How can a nanobody cover a surface where greasy side chains lie among charged ones, without stranding a charge away from water? That is the problem posed by this site on a UbiC transcription regulator-associated domain-containing protein from Paraburkholderia.

Target sequence: MLCVRKTIWMDDAPIMHDTTYLSPDIGNEVVDEFGERFVVDALVRHSIHVTKTHLVIDAAPASAEVEEIFGIPNGYPMLRRLYRMVTSDPGITVYGVLQAPFDRLACTVDFP

Starting nanobody: EVQLVESGGGLVQAGGSLRLSCVASGITFIMISMAWYRQPPGNERDWVATIFFDKLKYADSVKGRFTVSRDNAKNTLYLQMNSLEPEDTATYYCWDDTLLIWGQGTLVTVSS

Predicted structure:
């Protein structure tokens, strides 16, 4: 299982941290492009299309690594987006965890 | 179900303009991280433009001609396309990088 971690910054402050896990069959060339790009952009450039996505939105206390990245107190509440993307290549699945301190990102839901 | 629906495509002469819309329906999030892609006939899907919070990025081939904007009150992402060229002929797709889903696409044909 290949793992890519990146921290997303805005105005010199970290706002989100994304940990992406990739099927080993995806190849190192695709992994090398995950740096500064959306994951989907790297997939598309290699002719791999997301066909189905499963999301979980939850909350959890920050780990020590995440505390250091964001400069936040021990156990600070984190908003998390857990995701699994099924692709056009049946041997390739992408999943991961996007985290943000609870006061830097919000989810809103509109009901009819 | 959550859906992205693109509209505004059609046939236009070179030098003309079109505005594409991408409307999110169902249970949706605020459009924080969105992108436009296009797939020319017989070719791979290519990145066009990204909106991430207040940051905009454009592919070199469309800089100065295309503008991305959004209206969060209407859950709508826009792509204003000016000075259209035959090479802009493609099916245009919107991508929601929060929900990790594609729209169904809208066809733009630019004739000489």
């Amino acid at each position: 299982m290949l793992c890519v971690r990146k921290t997303i910054w805005m105005d010199d402050a970290p706002i989100m941290h994304d940990t992406t896990y990739l099927s080993p069959d995806i190849g190192n060339e695709v992994v090398d492009e995950f740096g500064e790009r959306f994951v989907v952009d790297a997939l598309v450039r290699h002719s791999i299309h997301v066909t189905k996505t499963h999301l979980v939105i939850d909350a959890a206390p920050a780990s020590a690594e995440v505390e250091e990245i964001f400069g936040i107190p021990n156990g600070y509440p984190m908003l998390r987006r857990l995701y699994r993307m099924v692709t056009s290549d049946p041997g390739i699945t992408v999943y991961g965890v996007l985290q943000a301190p609870f006061d830097r990102l919000a989810c809103t839901v509109d009901f009819p | 179900e959550v859906q992205l629906v693109e509209s505004g495509g059609g046939l236009v002469q070179a030098g003309g303009s079109l505005r594409l819309s991408c409307v999110a329906s169902g249970i949706t999030f605020i459009m924080i991280s969105m992108a436009w892609y296009r797939q020319p006939p017989g070719n791979e899907r290519d990145w066009v433009a990204t909106i991430f919070f207040d940051k905009l990025k454009y592919a070199d081939s469309v800089k100065g001609r295309f503008t991305v904007s959004r209206d969060n009150a209407k859950n709508t992402l826009y792509l204003q396309m000016n000075s259209l060229e035959p090479e802009d002929t493609a099916t245009y797709y919107c991508w929601d990088d929060t929900l990790l889903i594609w729209g169904q696409g809208t066809l733009v044909t630019v004739s000489s």

Every verdict on binding comes from a predicted interface, so structures and outcomes alike are computed, not measured. Numbering is sequential along each chain, and residues belong to the binder unless identified as the target's.

## Variant 1

Q: In the starting design, S33 in CDR1 grazes target F38, while F52 in CDR2 rests against target I8, I15 and M16. What follows from S to R at position 33 with F to N at position 52?

A: Predicted binding is improved, and this becomes the running best. R33 lies against target I8 and F38 and forms a salt bridge with target D18, while N52 makes only light contact. Arginine may use space that phenylalanine vacates, but neither replacement can be credited alone.

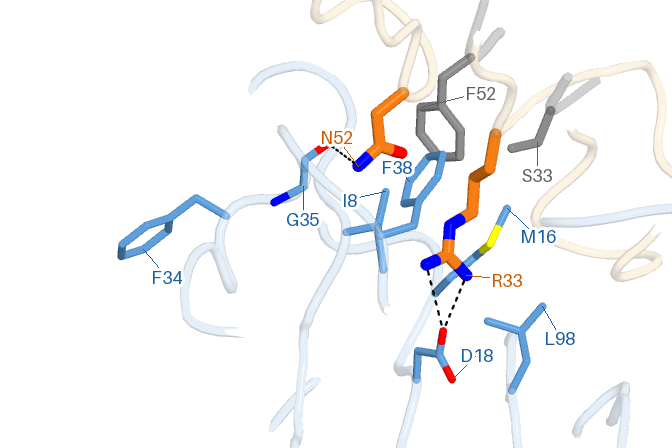
S33R and F52N near target I8, D18 and F38, with old side chains gray, new ones orange and target residues blue. The close-ups each come from a single predicted structure, whose polar contacts are dashed; the text goes by what most predictions agree on, which may be fewer bonds.

## Variant 2

Q: W95 in CDR3 sits against target F38 and V40. How does W to I at position 95 fare?

A: The variant is predicted to bind far worse, and cannot be placed reliably on the target. Isoleucine is hydrophobic but probably too small to fill the tryptophan's space.

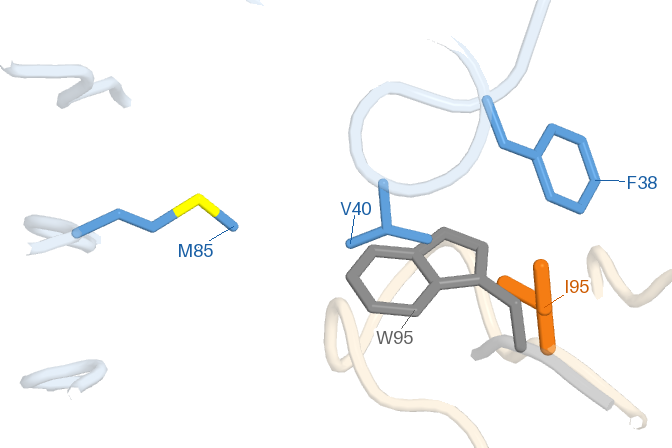
W95I beside target F38, V40 and M85.

## Variant 3

Q: L100 in CDR3 touches target Y83 and M85. What does L to E at position 100 do?

A: The predicted effect is strongly negative, with no dependable arrangement of the complex. Burying a carboxylate against these largely nonpolar side chains is likely costly.

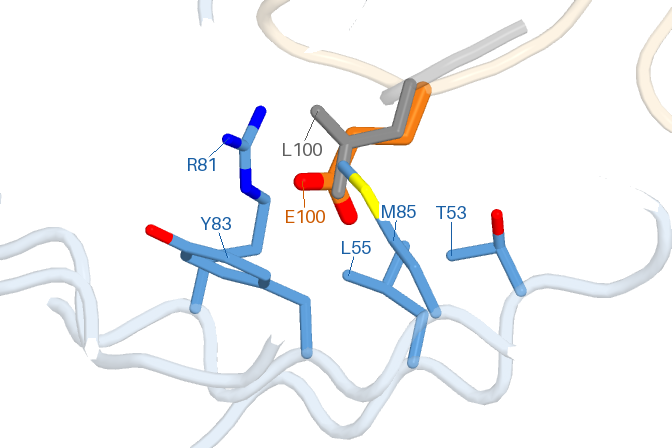
L100E among target L55, Y83 and M85.

## Variant 4

Q: R33 contacts target I8 and F38 and pairs with target D18. What about R to W at position 33?

A: Predicted binding is reduced. W33 touches target I8, M16 and F38 but cannot form a salt bridge. This partly polar spot may suit a flexible, charged side chain better than a rigid ring.

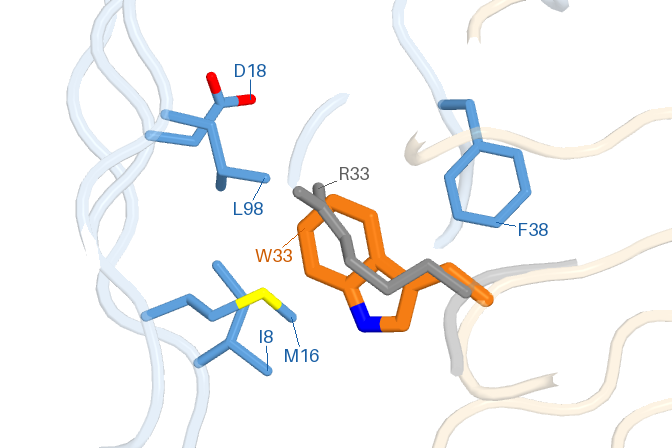
R33W with target I8, M16, D18 and F38.

## Variant 5

Q: R33 spans target I8, D18 and F38, and N52 brushes target I8 and F38. What comes of R to A at position 33 with N to R at position 52?

A: A weaker binder is expected. A33 reaches only target F38. R52 contacts target I8 and F38 but sits near the positive target K6, so the relocated arginine plausibly meets repulsion without an acidic partner.

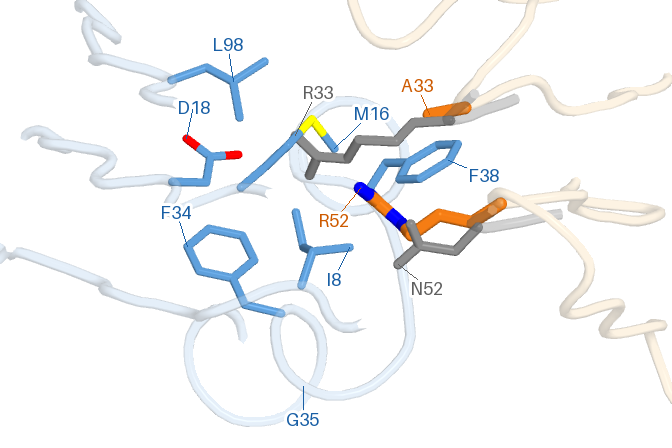
R33A and N52R near target I8, D18 and F38.

## Variant 6

Q: A35 in CDR1 rests on target F38. What is the effect of A to S at position 35?

A: The calculation strongly disfavors it and yields no trustworthy binding geometry. The added hydroxyl may lose its water without finding a hydrogen bond beside the aromatic ring.

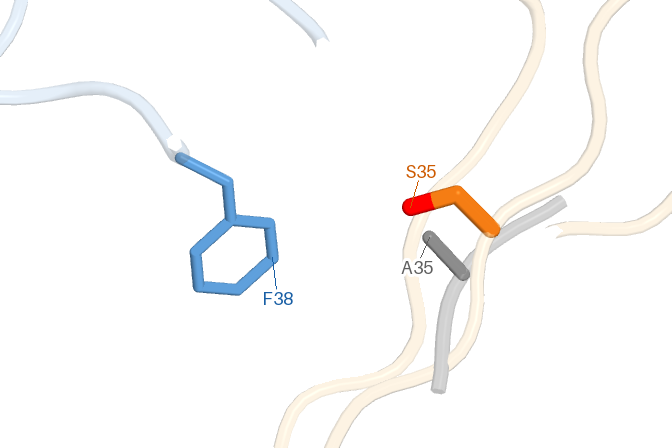
A35S next to target F38.

## Variant 7

Q: M34 in CDR1 skims target F38, which A35 contacts directly. How do M to A at position 34 and A to R at position 35 fare?

A: Predicted binding is greatly reduced, and the binder's placement is uncertain. Arginine probably overfills the alanine's space, though losing methionine could also disturb the nanobody's core.

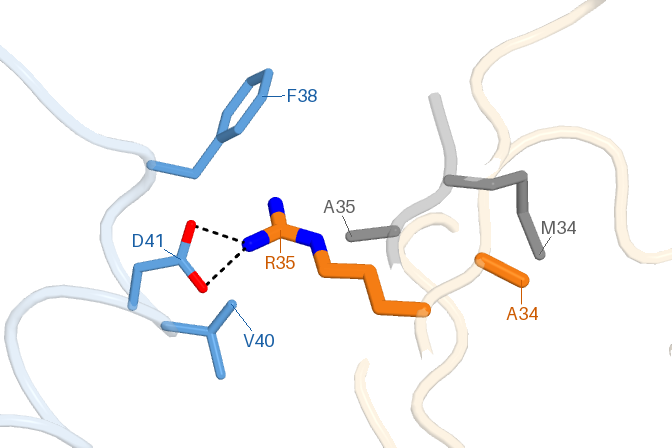
M34A and A35R near target F38, V40 and D41.

## Variant 8

Q: K57 in CDR2 touches target E36, and the backbone of T98 in CDR3 hydrogen-bonds to target R81. What follows from K to N at position 57 with T to L at position 98?

A: This variant is predicted to bind better and becomes the running best. Binder L98 keeps the backbone bond and adds contact with target M16 and target L98, while N57 only grazes target E36. The extra hydrophobic packing is a plausible cause, though the replacements are not tested separately.

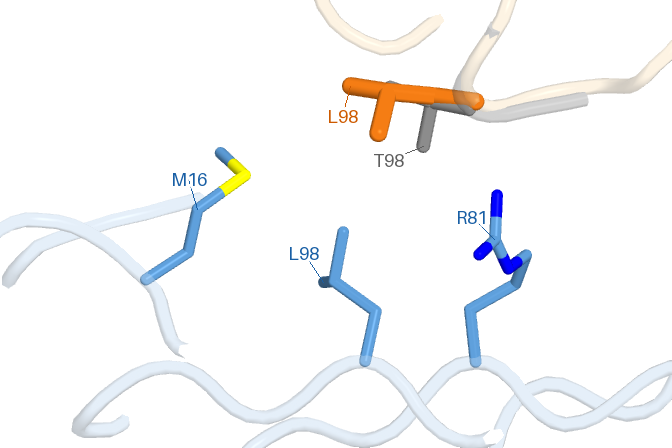
T98L with target M16, R81 and L98.

## Variant 9

Q: L99 in CDR3 makes faint contact with target L55. What does L to R at position 99 do?

A: The predicted effect is negative. R99 makes similarly faint contact, and L100 gains contact with target R81. These contacts do not explain the decline.

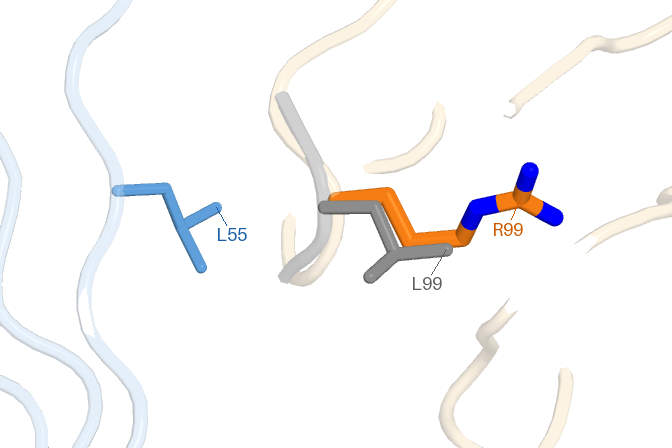
L99R beside target L55.

## Variant 10

Q: F29 in CDR1 covers target I57, L105 and C107, while binder L98 meets target M16, R81 and L98. What about F to I at position 29 with L to P at position 98?

A: A much weaker binder is expected. I29 merely brushes target C107 and T108. P98 retains the backbone bond to target R81 but loses the leucine's packing. Thinning two hydrophobic contacts at once is the likely cost.

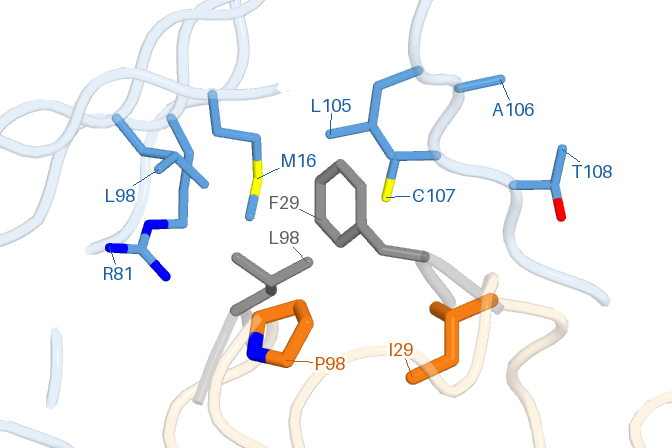
F29I and L98P near target M16, R81, L105 and C107.

## Variant 11

Q: N52 now lies against target F38. How does N to H at position 52 fare?

A: It is disfavored by the calculation. H52 hydrogen-bonds to the backbone of target W9 but leaves target F38, and R33 loses its salt bridge. The ring may unsettle its neighbors more than the new bond repays.

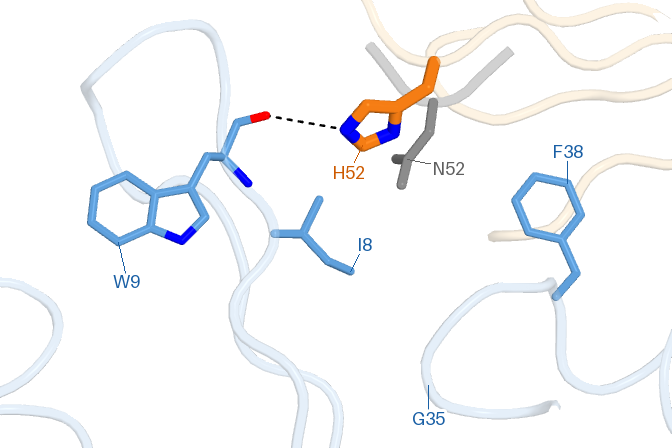
N52H with target I8, W9 and F38.

## Variant 12

Q: I32 in CDR1 skims target M16 and L105, and L99 skims target L55. What comes of I to W at position 32 with L to F at position 99?

A: Predicted binding is essentially unchanged, so the running best stays. W32 finds no steady partner, while F99 reaches target C107. Elsewhere, M31 gains target L105, but I27 loses target V109 and F29 loses target I57. Gains and losses appear to cancel.

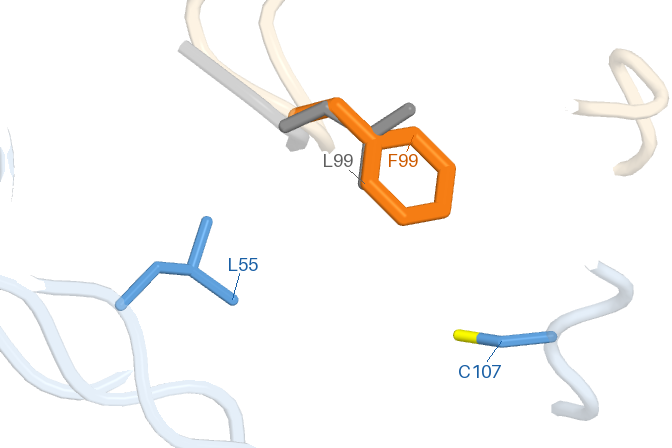
L99F near target L55 and C107.

## Variant 13

Q: G26 in CDR1 shares a backbone hydrogen bond with target D110, and L100 contacts target T53, L55, Y83 and M85. What follows from G to Y at position 26 with L to N at position 100?

A: The predicted effect is strongly negative, and no reliable complex emerges. Polar asparagine probably suits the leucine's site poorly, although replacing glycine may also strain the backbone.

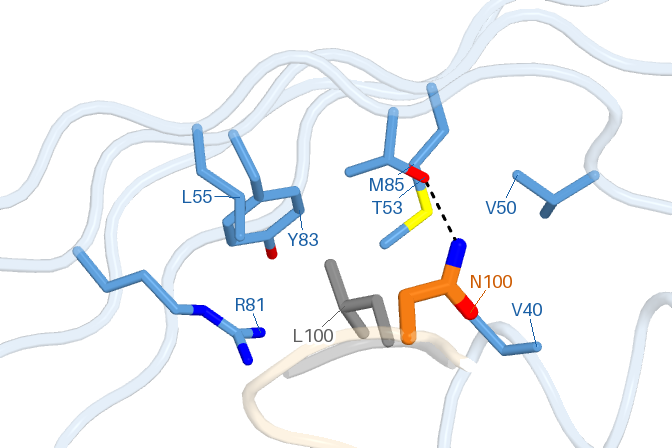
L100N among target T53, L55, Y83 and M85.

## Variant 14

Q: R33 touches target I8, M16 and F38 and pairs with target D18. D97 in CDR3 contacts target F38 and bonds through its backbone to target R81. What about R to V at position 33 with D to Q at position 97?

A: The pair is predicted to bind far worse, with no convincing placement. Glutamine removes a negative charge near target D18, but any relief may be outweighed by losing arginine's reach or aspartate's fit.

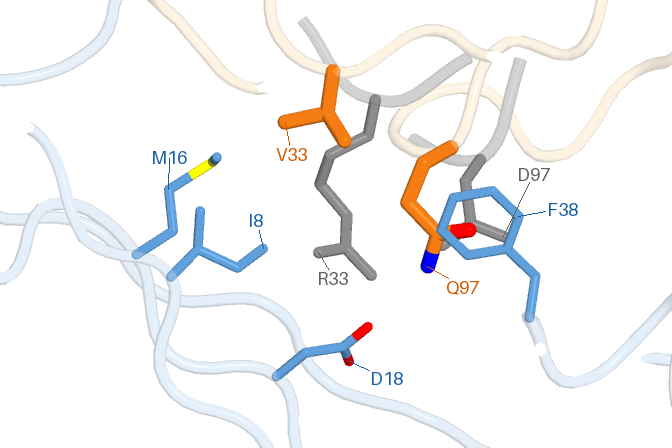
R33V and D97Q near target I8, M16, D18 and F38.

## Variant 15

Q: M34 grazes target F38, and W95 rests on target V40. How do M to E at position 34 and W to R at position 95 fare?

A: The calculation heavily disfavors them and leaves the binding geometry unresolved. Both put charge where a hydrophobic side chain sits, probably at a high cost in lost hydration.

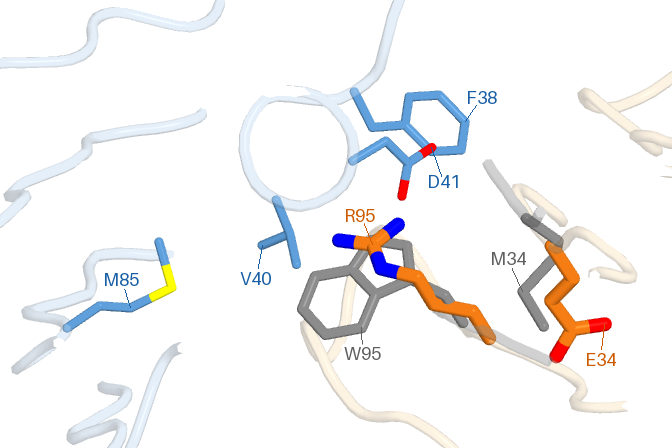
M34E and W95R with target F38, V40 and D41.

## Variant 16

Q: I32 brushes target M16 and L105, and D54 in CDR2 lies near the like-charged target D11. What comes of I to Y at position 32 with D to Y at position 54?

A: The predicted effect is about neutral, and neither replacement is kept. Y32 contacts target L105 and Y54 contacts target M10. These gains may be offset as R33 loses its salt bridge and W47 and N52 lose packing.

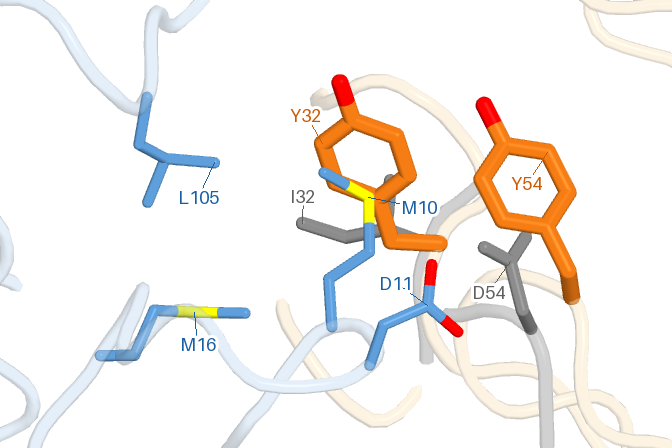
I32Y and D54Y near target M10, D11 and L105.

## Variant 17

Q: N57 lightly touches target E36, and L100 sits among target T53, L55, Y83 and M85. What follows from N to R at position 57 with L to W at position 100?

A: Predicted binding is sharply reduced. R57 gains a salt bridge with target E36, while R33 loses its own. W100 keeps target M85 but otherwise shifts to target V39 and V94, suggesting that it is too bulky for the leucine's site.

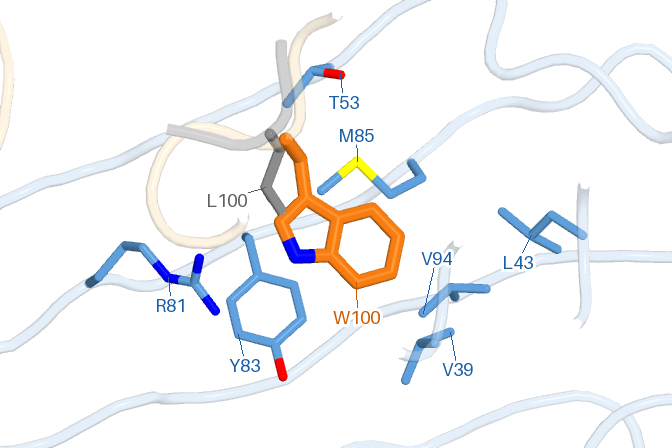
L100W among target V39, Y83, M85 and V94.

## Variant 18

Q: F53 in CDR2 lies against target I8, M10, I15 and M16. What does F to D at position 53 do?

A: A stronger binder is expected, and this becomes the running best. D53 touches target W9 and M10, and I30 and I32 both gain target M10, although R33 loses its salt bridge. The smaller residue may let CDR1 settle closer.

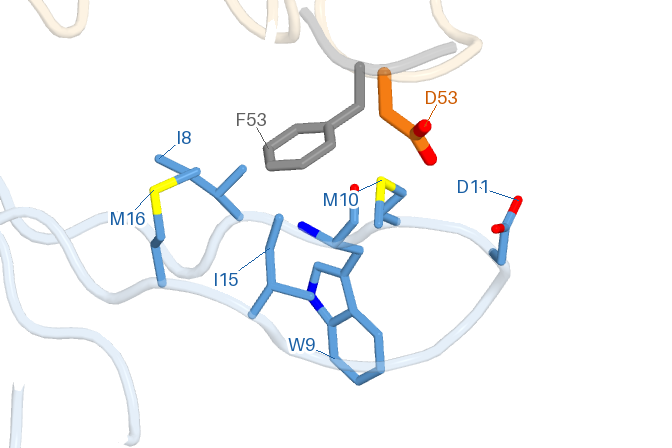
F53D with target W9, M10, I15 and M16.

## What the predictions favor

The overall best is variant 18, carrying S33R, F52N, F53D, K57N and T98L. It is predicted to bind far better than the start, with a confidently modelled interface.

Final sequence: EVQLVESGGGLVQAGGSLRLSCVASGITFIMIRMAWYRQPPGNERDWVATINDDKLNYADSVKGRFTVSRDNAKNTLYLQMNSLEPEDTATYYCWDDLLLIWGQGTLVTVSS

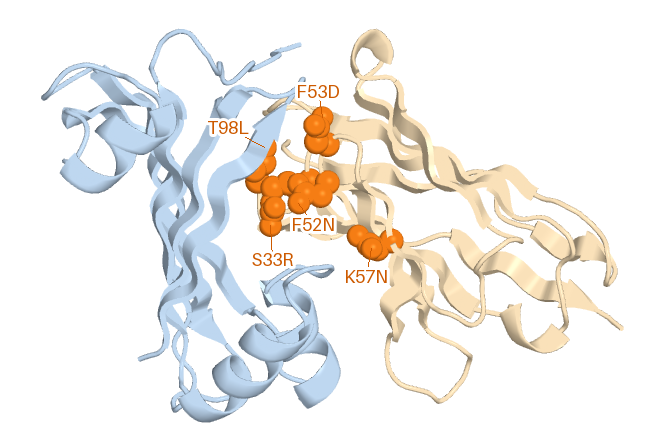
The final complex, with the target pale blue, the binder pale orange and changed side chains as orange spheres.

The predictions favor hydrophobic side chains of matched size: alanine at 35 against target F38, tryptophan at 95 against target V40, and leucine at 100 against target Y83 and M85. Paired replacements also support leucine at 98 and phenylalanine at 29. Backbone hydrogen bonds to target R81, T108 and D110 accompany this packing, as do framework contacts from Y37 and W102.

Arginine is preferred at 33, although its salt bridge is dispensable, and small polar residues are favored at 52 and 53. The calculations argue against polarity or charge at 35 and 100, a smaller or charged residue at 95, arginine at 99 and, probably, extra bulk at 100.